Student: The target is a four helix bundle protein from Polyangium fumosum.

Target sequence: MPACSGGARPSRPRRPRASRSGRLRAVRGFASQPCTTLRARAWDRGPRSGKEVAMALKIYSVTIEMLRRLRPVIEKIGGKDANLADQLRRAATSVPLNLHEGAYSQGRNERARWHTAMGSAAEVRACLDVAEALGYVEAVDHGLRDSLDHIIATLYRLTQR

Starting nanobody: QVKLQESGGGLVQPGESLTLSCAVSVRFGKVADMGWYRQAPGKQREMVASIYNPDFIDYLDSVKGRFTVSRDNTKNTVKLQMNSLKPEDTAIYYCNALVRSGDRYQDYWGQGTQVTVSS

Backbone model:
């Protein structure tokens, strides 16, 4: 009941323009499953703050650029080891998708999606290491490796809070 | 194995400037990002600035436009230029570095340096 029933179906919320922007106070998402708006202040730091969402969105473009750089690498690996190429492709696509889902999830543990994205990014690194060690590709471009380090470091920050 | 050496804190008047500096010594591994956090008495520690590279910098909203973080990757040094200081900037400032060794990432922290802005 109180579970947010407050009668008011939350009559929705206020709507600031891009309110639906990610920081809603509706961050009361916690609360929306249970209720009432209690103590929303401290809450902004626990579940998901607007700064965390902004950080996730900012790094998202880096993950898309990583995919663009990986495309020729995946193709070259695929000519020699289709299974490794498939594994790399799946891990690589998982990174931006889980990052994005975590940034816009409601009522869920968005950090779990970011943990999955971080694990996928580490798997991309491992696939590239294996491909280099087996001679399928020459040393992968430093920019691509730097992008991977950047993505993982950012996800580390997002998942610690 | 990872050491952070901070310098630059002190006592200043409102409106004055300070520069904090932190050198990170890493025997094995790579410094992924660096930054500054602060903690005022009775408050939670908060991120003030973080930098991965010049295109990826984040600031606490209340310091944007007044503080500037920069990083020198050849020396693994991070600096925080703090302009237009206000009494509410009074805190212990901690240097932070995220270091990757192999597949593992770990935070390291300096000992903290006091910044006091008196009225």
């Amino acid at each position: 009941m109180p579970a947010c029933s407050g009668g008011a179906r939350p009559s929705r919320p206020r709507r600031p323009r891009a309110s639906r922007s990610g920081r809603l106070r509706a961050v009361r998402g916690f609360a929306s499953q249970p209720c009432t708006t209690l103590r929303a202040r401290a809450w902004d730091r626990g579940p998901r703050s607007g700064k965390e969402v902004a950080m996730a969105l900012k790094i998202y473009s880096v993950t898309i650029e990583m995919l663009r750089r990986l495309r020729p690498v995946i193709e070259k690996i695929g000519g020699k080891d289709a299974n490794l190429a498939d594994q790399l492709r799946r891990a690589a696509t998982s990174v931006p998708l889980n990052l994005h889902e975590g940034a816009y999830s409601q009522g869920r543990n968005e950090r779990a999606r970011w943990h999955t994205a971080m694990g996928s990014a580490a798997e991309v690194r491992a696939c590239l290491d294996v491909a280099e060690a087996l001679g399928y590709v020459e040393a992968v471009d430093h920019g691509l490796r730097d992008s991977l380090d950047h993505i993982i470091a950012t996800l580390y920050r997002l998942t610690q809070r | 194995q990872v050491k952070l050496q901070e310098s630059g804190g002190g006592l200043v008047q409102p409106g004055e400037s300070l520069t904090l500096s932190c050198a990170v010594s890493v025997r094995f591994g790579k410094v992924a990002d660096m930054g500054w956090y602060r903690q005022a008495p009775g408050k939670q520690r908060e991120m003030v600035a973080s930098i991965y590279n010049p295109d990826f910098i984040d600031y606490l909203d209340s310091v944007k436009g007044r503080f500037t973080v920069s990083r020198d990757n050849t020396k693994n040094t991070v600096k925080l230029q703090m302009n237009s200081l206000k009494p509410e900037d009074t805190a212990i400032y901690y240097c932070n570095a995220l270091v990757r060794s192999g597949d593992r990432y770990q935070d390291y922290w300096g000992q903290g340096t006091q910044v006091t802005v008196s009225s």

Tutor: All structures and binding outcomes here are computed from models of the complex, not measured.

Student: Numbering sequentially, what about arginine in place of the nanobody's Asp33 in CDR1, with threonine in place of Tyr52 and leucine in place of Phe56 in CDR2?

Tutor: Predicted binding is reduced. Asp33's salt bridge with target Arg157 becomes a meeting of like charges. The pose shifts, and although Thr52 and Leu56 touch target His150, Phe56's packing against target Lys58, Ile59 and Val62 is gone. The starting design remains the parent.

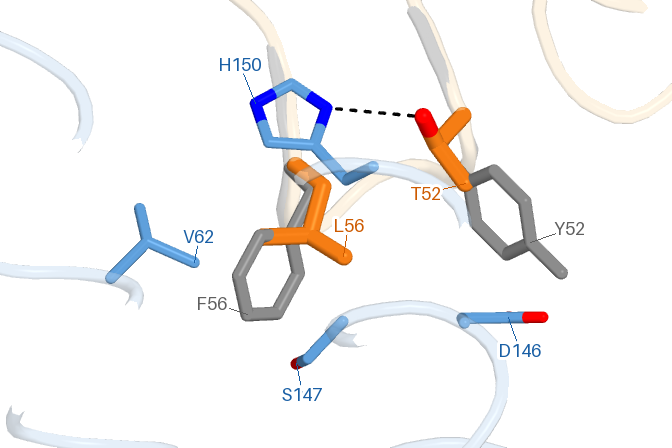
Leucine in place of Phe56 and threonine in place of Tyr52 (old side chains gray, new orange), with target Val62, Asp146 and His150 in blue. Dashes in these pictures mark polar contacts in a single prediction; the text counts only contacts that most of the models share.

Student: Glutamate in place of Phe56 and tyrosine in place of Ile57, both in CDR2?

Tutor: Predicted affinity decreases sharply, and no reliable complex emerges. Ile57 only grazes the target, so the likelier cause is putting a charge where Phe56 meets the target's hydrophobic Ile59 and Val62.

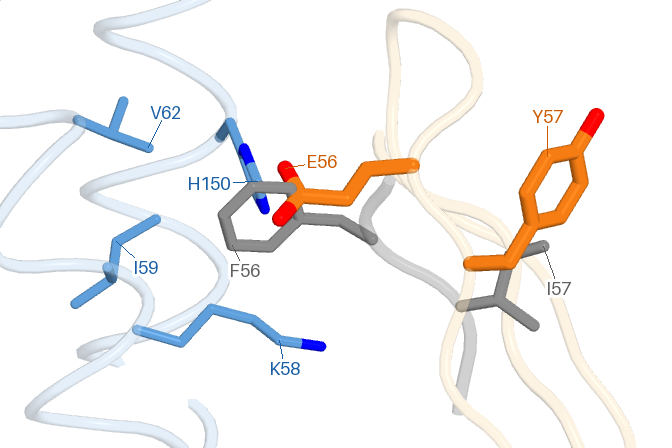
Glutamate in place of Phe56 and tyrosine in place of Ile57, with target Lys58, Ile59, Val62 and His150.

Student: Isoleucine in place of Phe56, and aspartate in place of Tyr105 in CDR3?

Tutor: Predicted binding is greatly reduced, with the pose uncertain. In the parent, Tyr105 lies against target Ile152, Ala153 and Tyr156 and hydrogen-bonds to Arg125 and Asp149. Aspartate probably cannot cover that surface, though Phe56's ring is lost too.

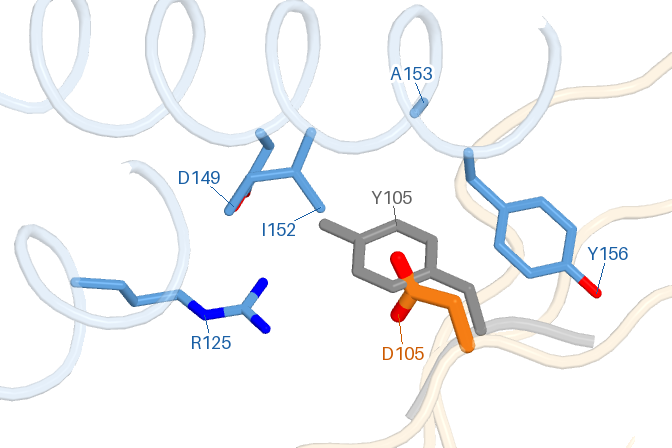
Aspartate in place of Tyr105, with target Arg125, Asp149, Ile152, Ala153 and Tyr156.

Student: Isoleucine in place of Asp58 in CDR2, and leucine in place of Asp107 in CDR3?

Tutor: Predicted binding is essentially unchanged, so the parent stays. Ile58 settles against target Lys51 and Met55, which aspartate hardly reaches. Leu107 touches target Tyr156 but gives up a salt bridge to Arg157 and a hydrogen bond to Gln160. Gains and losses may cancel.

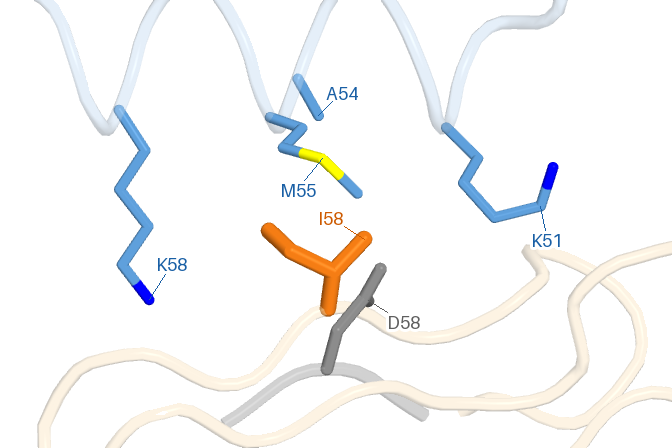
Isoleucine in place of Asp58, with target Lys51, Ala54, Met55 and Lys58.

Student: Leucine in place of Asp55 in CDR2, with tyrosine in place of Arg100 and arginine in place of Tyr105 in CDR3?

Tutor: There is a large decrease in predicted affinity, and the binder cannot be placed with confidence. Asp55 makes little contact, but Arg100's salt bridge to target Asp149 and Tyr105's ring both go, and either could matter.

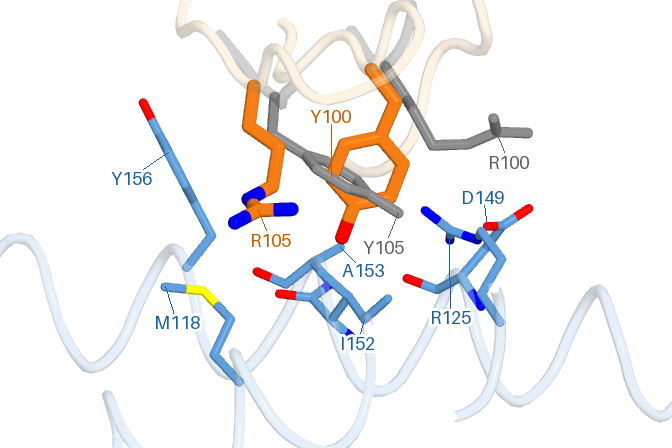
Arginine in place of Tyr105 and tyrosine in place of Arg100, overlaid on the parent's pose, with target Arg125, Asp149 and Tyr156.

Student: Asparagine in place of Asp33 and glycine in place of Asp58?

Tutor: Predicted binding is strongly reduced. Neutral Asn33 scarcely reaches target Arg157, Gly58 makes no lasting contact, and the pose moves. The missing salt bridge is a plausible cause, though glycine may also loosen CDR2.

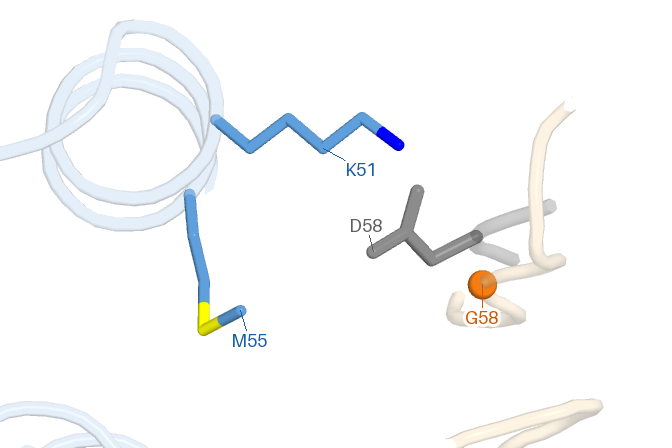
Glycine in place of Asp58, with target Lys51 and Met55.

Student: Arginine in place of Asp33 and threonine in place of Arg100?

Tutor: Predicted affinity decreases steeply, leaving no trustworthy pose. The variant removes the parent's salt bridges from these positions to target Arg157 and Asp149, and Arg33 would presumably repel Arg157.

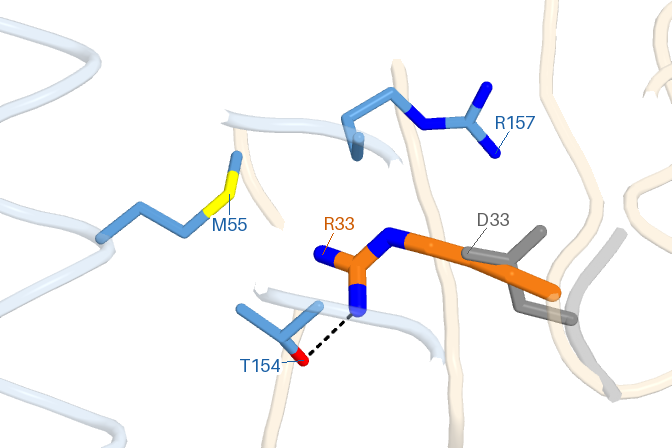
Arginine in place of Asp33, with target Met55, Thr154 and Arg157.

Student: Glutamate in place of Asp33 and tyrosine in place of Asp58?

Tutor: Predicted binding is improved, and this becomes the parent. The longer Glu33 keeps the salt bridge to target Arg157 and also packs against it, while Tyr58 rests on target Met55. Either addition may outweigh the hydrogen bond that the binder's Tyr105 loses to target Asp149.

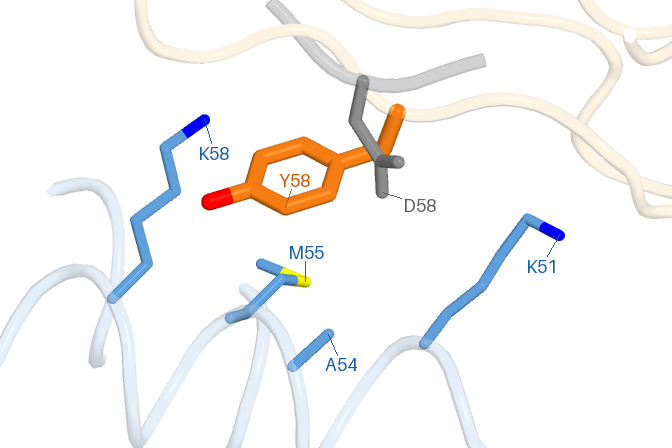
Tyrosine in place of Asp58, with target Lys51, Ala54, Met55 and Lys58.

Student: Glutamate in place of Tyr52 and glutamine in place of Asp107?

Tutor: Predicted affinity decreases markedly. Glu52 still touches target His150, but Gln107 offers target Arg157 only a hydrogen bond instead of a salt bridge. The pose shifts, drawing the binder's Phe56 off target Lys58 and Ile59.

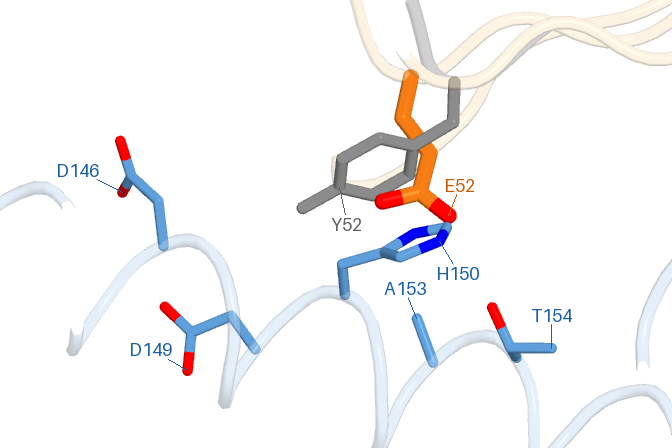
Glutamate in place of Tyr52, with target Asp146, Asp149, His150, Ala153 and Thr154.

Student: Aspartate in place of Glu33, arginine in place of Tyr52 and asparagine in place of Tyr58?

Tutor: Predicted binding is reduced. Asp33 keeps the salt bridge but not the packing, Arg52 loses tyrosine's hydrogen bond to the backbone of target His150, and Asn58 only brushes target Met55. This largely undoes the parent's added contacts.

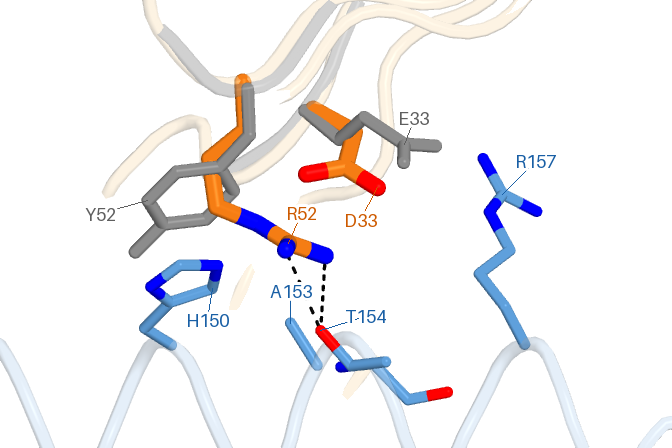
Arginine in place of Tyr52 and aspartate in place of Glu33, with target His150, Ala153, Thr154 and Arg157.

Student: Lysine in place of Glu33, arginine in place of Tyr52 and asparagine in place of Asp55?

Tutor: Predicted affinity decreases heavily, and the model settles on no dependable arrangement. Lys33 would again put a positive charge by target Arg157. Asp55 bonds to target Lys58 through the backbone, which asparagine could in principle preserve.

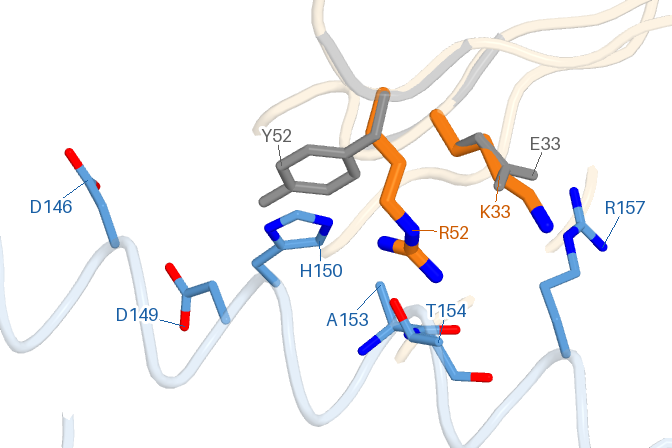
Arginine in place of Tyr52 and lysine in place of Glu33, overlaid on the parent's pose, with target His150 and Arg157.

Student: Serine in place of Tyr105 and glutamate in place of Asp107?

Tutor: Predicted binding is much reduced, with the placement in doubt. Glu107 retains the negative charge, so suspicion falls mainly on serine, which seems too small to cover target Ile152, Ala153 and Tyr156.

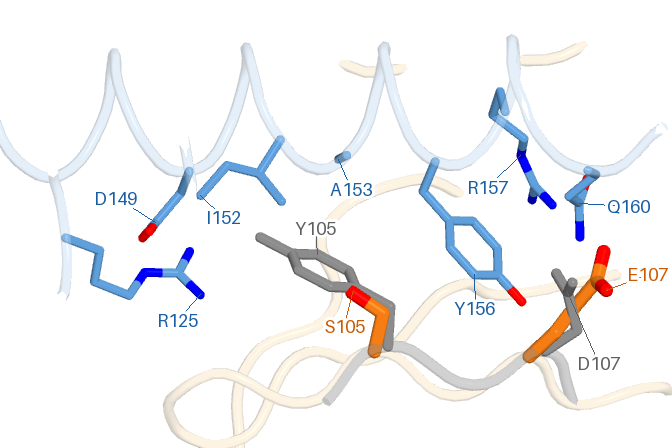
Serine in place of Tyr105 and glutamate in place of Asp107, overlaid on the parent's pose, with target Ile152, Tyr156 and Arg157.

Student: Threonine in place of Asn53 and threonine in place of Ile57, both in CDR2?

Tutor: Predicted affinity increases, and both are carried into a new parent. The contacts do not explain it: Thr53 loses asparagine's faint touch on target His150, Thr57 merely skims target Lys58, and the binder's Tyr105 loses its hydrogen bond to target Arg125.

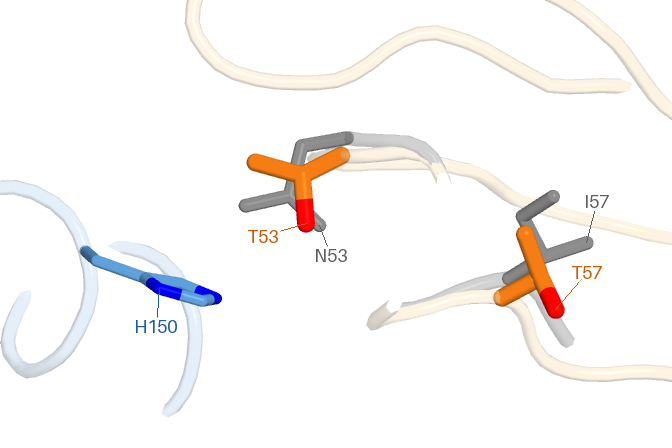
Threonine in place of both Ile57 and Asn53, with target His150.

Student: Phenylalanine in place of Tyr52, and proline in place of Leu98 in CDR3?

Tutor: Predicted binding is severely reduced, and no convincing pose is found. Phenylalanine keeps the ring and drops only the hydroxyl. Proline removes the leucine that leans on target Tyr156 and Arg157 and could distort CDR3, making it the stronger suspect.

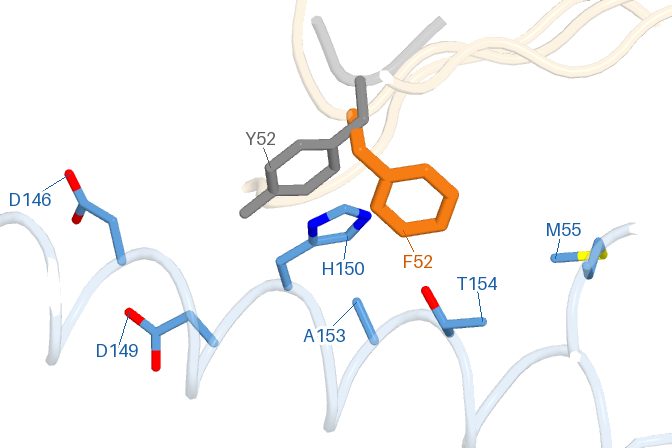
Phenylalanine in place of Tyr52, with target Met55, His150, Ala153 and Thr154.

Student: Glutamine in place of Tyr52 and glutamine in place of Phe56?

Tutor: Predicted affinity decreases substantially. Both glutamines reach target His150, but Gln56 abandons target Lys58, Ile59 and Val62, and the binder's Asp55 and Tyr58 also let go of Lys58. Flexible polar side chains appear to be poor replacements for these rings.

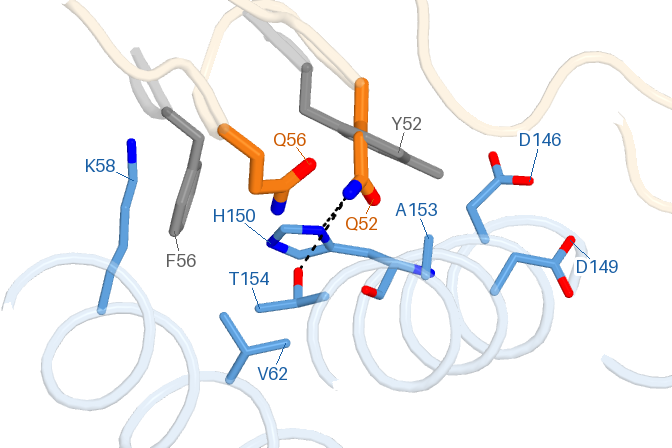
Glutamine in place of both Tyr52 and Phe56, with target Lys58, Val62 and His150.

Student: Serine in place of Ala32 in CDR1, phenylalanine in place of Tyr52, and alanine in place of Asp103 in CDR3?

Tutor: Predicted binding is improved, and all three are kept. Ser32 adds a hydrogen bond to target Asp149, where alanine only grazes Ala153. Phe52 trades a hydrogen bond for broader packing on target Met55, His150, Ala153 and Thr154, suggesting proline was the trouble earlier. Ala103 gives up a salt bridge to target Arg125, so the gain probably comes from the other two.

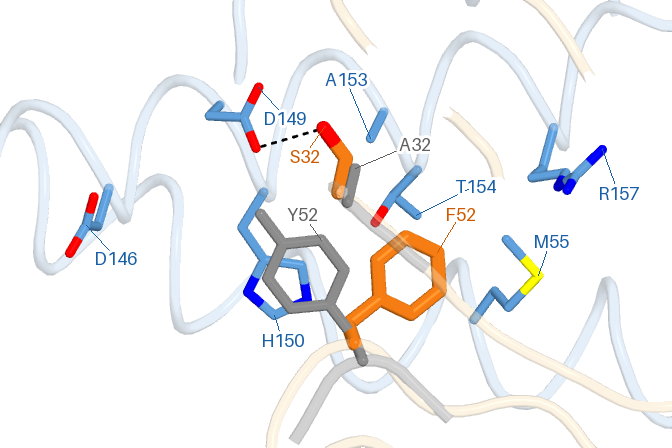
Phenylalanine in place of Tyr52 and serine in place of Ala32, with target Met55, Asp149, His150, Ala153 and Thr154.

Student: Which design is best overall?

Tutor: That variant, with a confidently modelled interface and predicted binding greatly improved over the start. It carries Ser32, Glu33, Phe52, Thr53, Thr57, Tyr58 and Ala103.

Final sequence: QVKLQESGGGLVQPGESLTLSCAVSVRFGKVSEMGWYRQAPGKQREMVASIFTPDFTYYLDSVKGRFTVSRDNTKNTVKLQMNSLKPEDTAIYYCNALVRSGARYQDYWGQGTQVTVSS

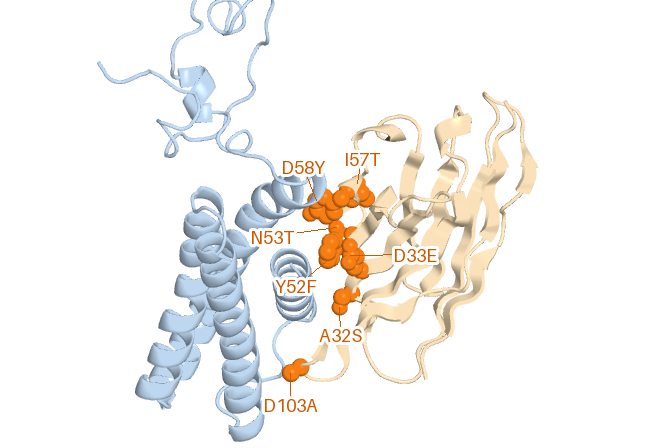
The final complex, with the target pale blue, the binder pale orange and side chains that differ from the start as orange spheres.

Student: What does this target want from a binder?

Tutor: The predictions favor aromatic rings against its helices: the binder's Phe52 on target Met55 and His150, Phe56 on Ile59 and Val62, Tyr58 on Met55, and Tyr105 on Ile152 and Tyr156, with Leu98 alongside. They also favor matched charges. Binder Glu33 and Asp107 pair with target Arg157, while binder Lys30 and Arg100 pair with target Asp146 and Asp149, the latter also accepting Ser32's hydrogen bond.

They disfavor a positive or neutral residue at binder position 33, replacing the rings at 52, 56 or 105 with non-aromatic side chains, and proline at 98. Every variant combines substitutions, so each individual preference remains an inference.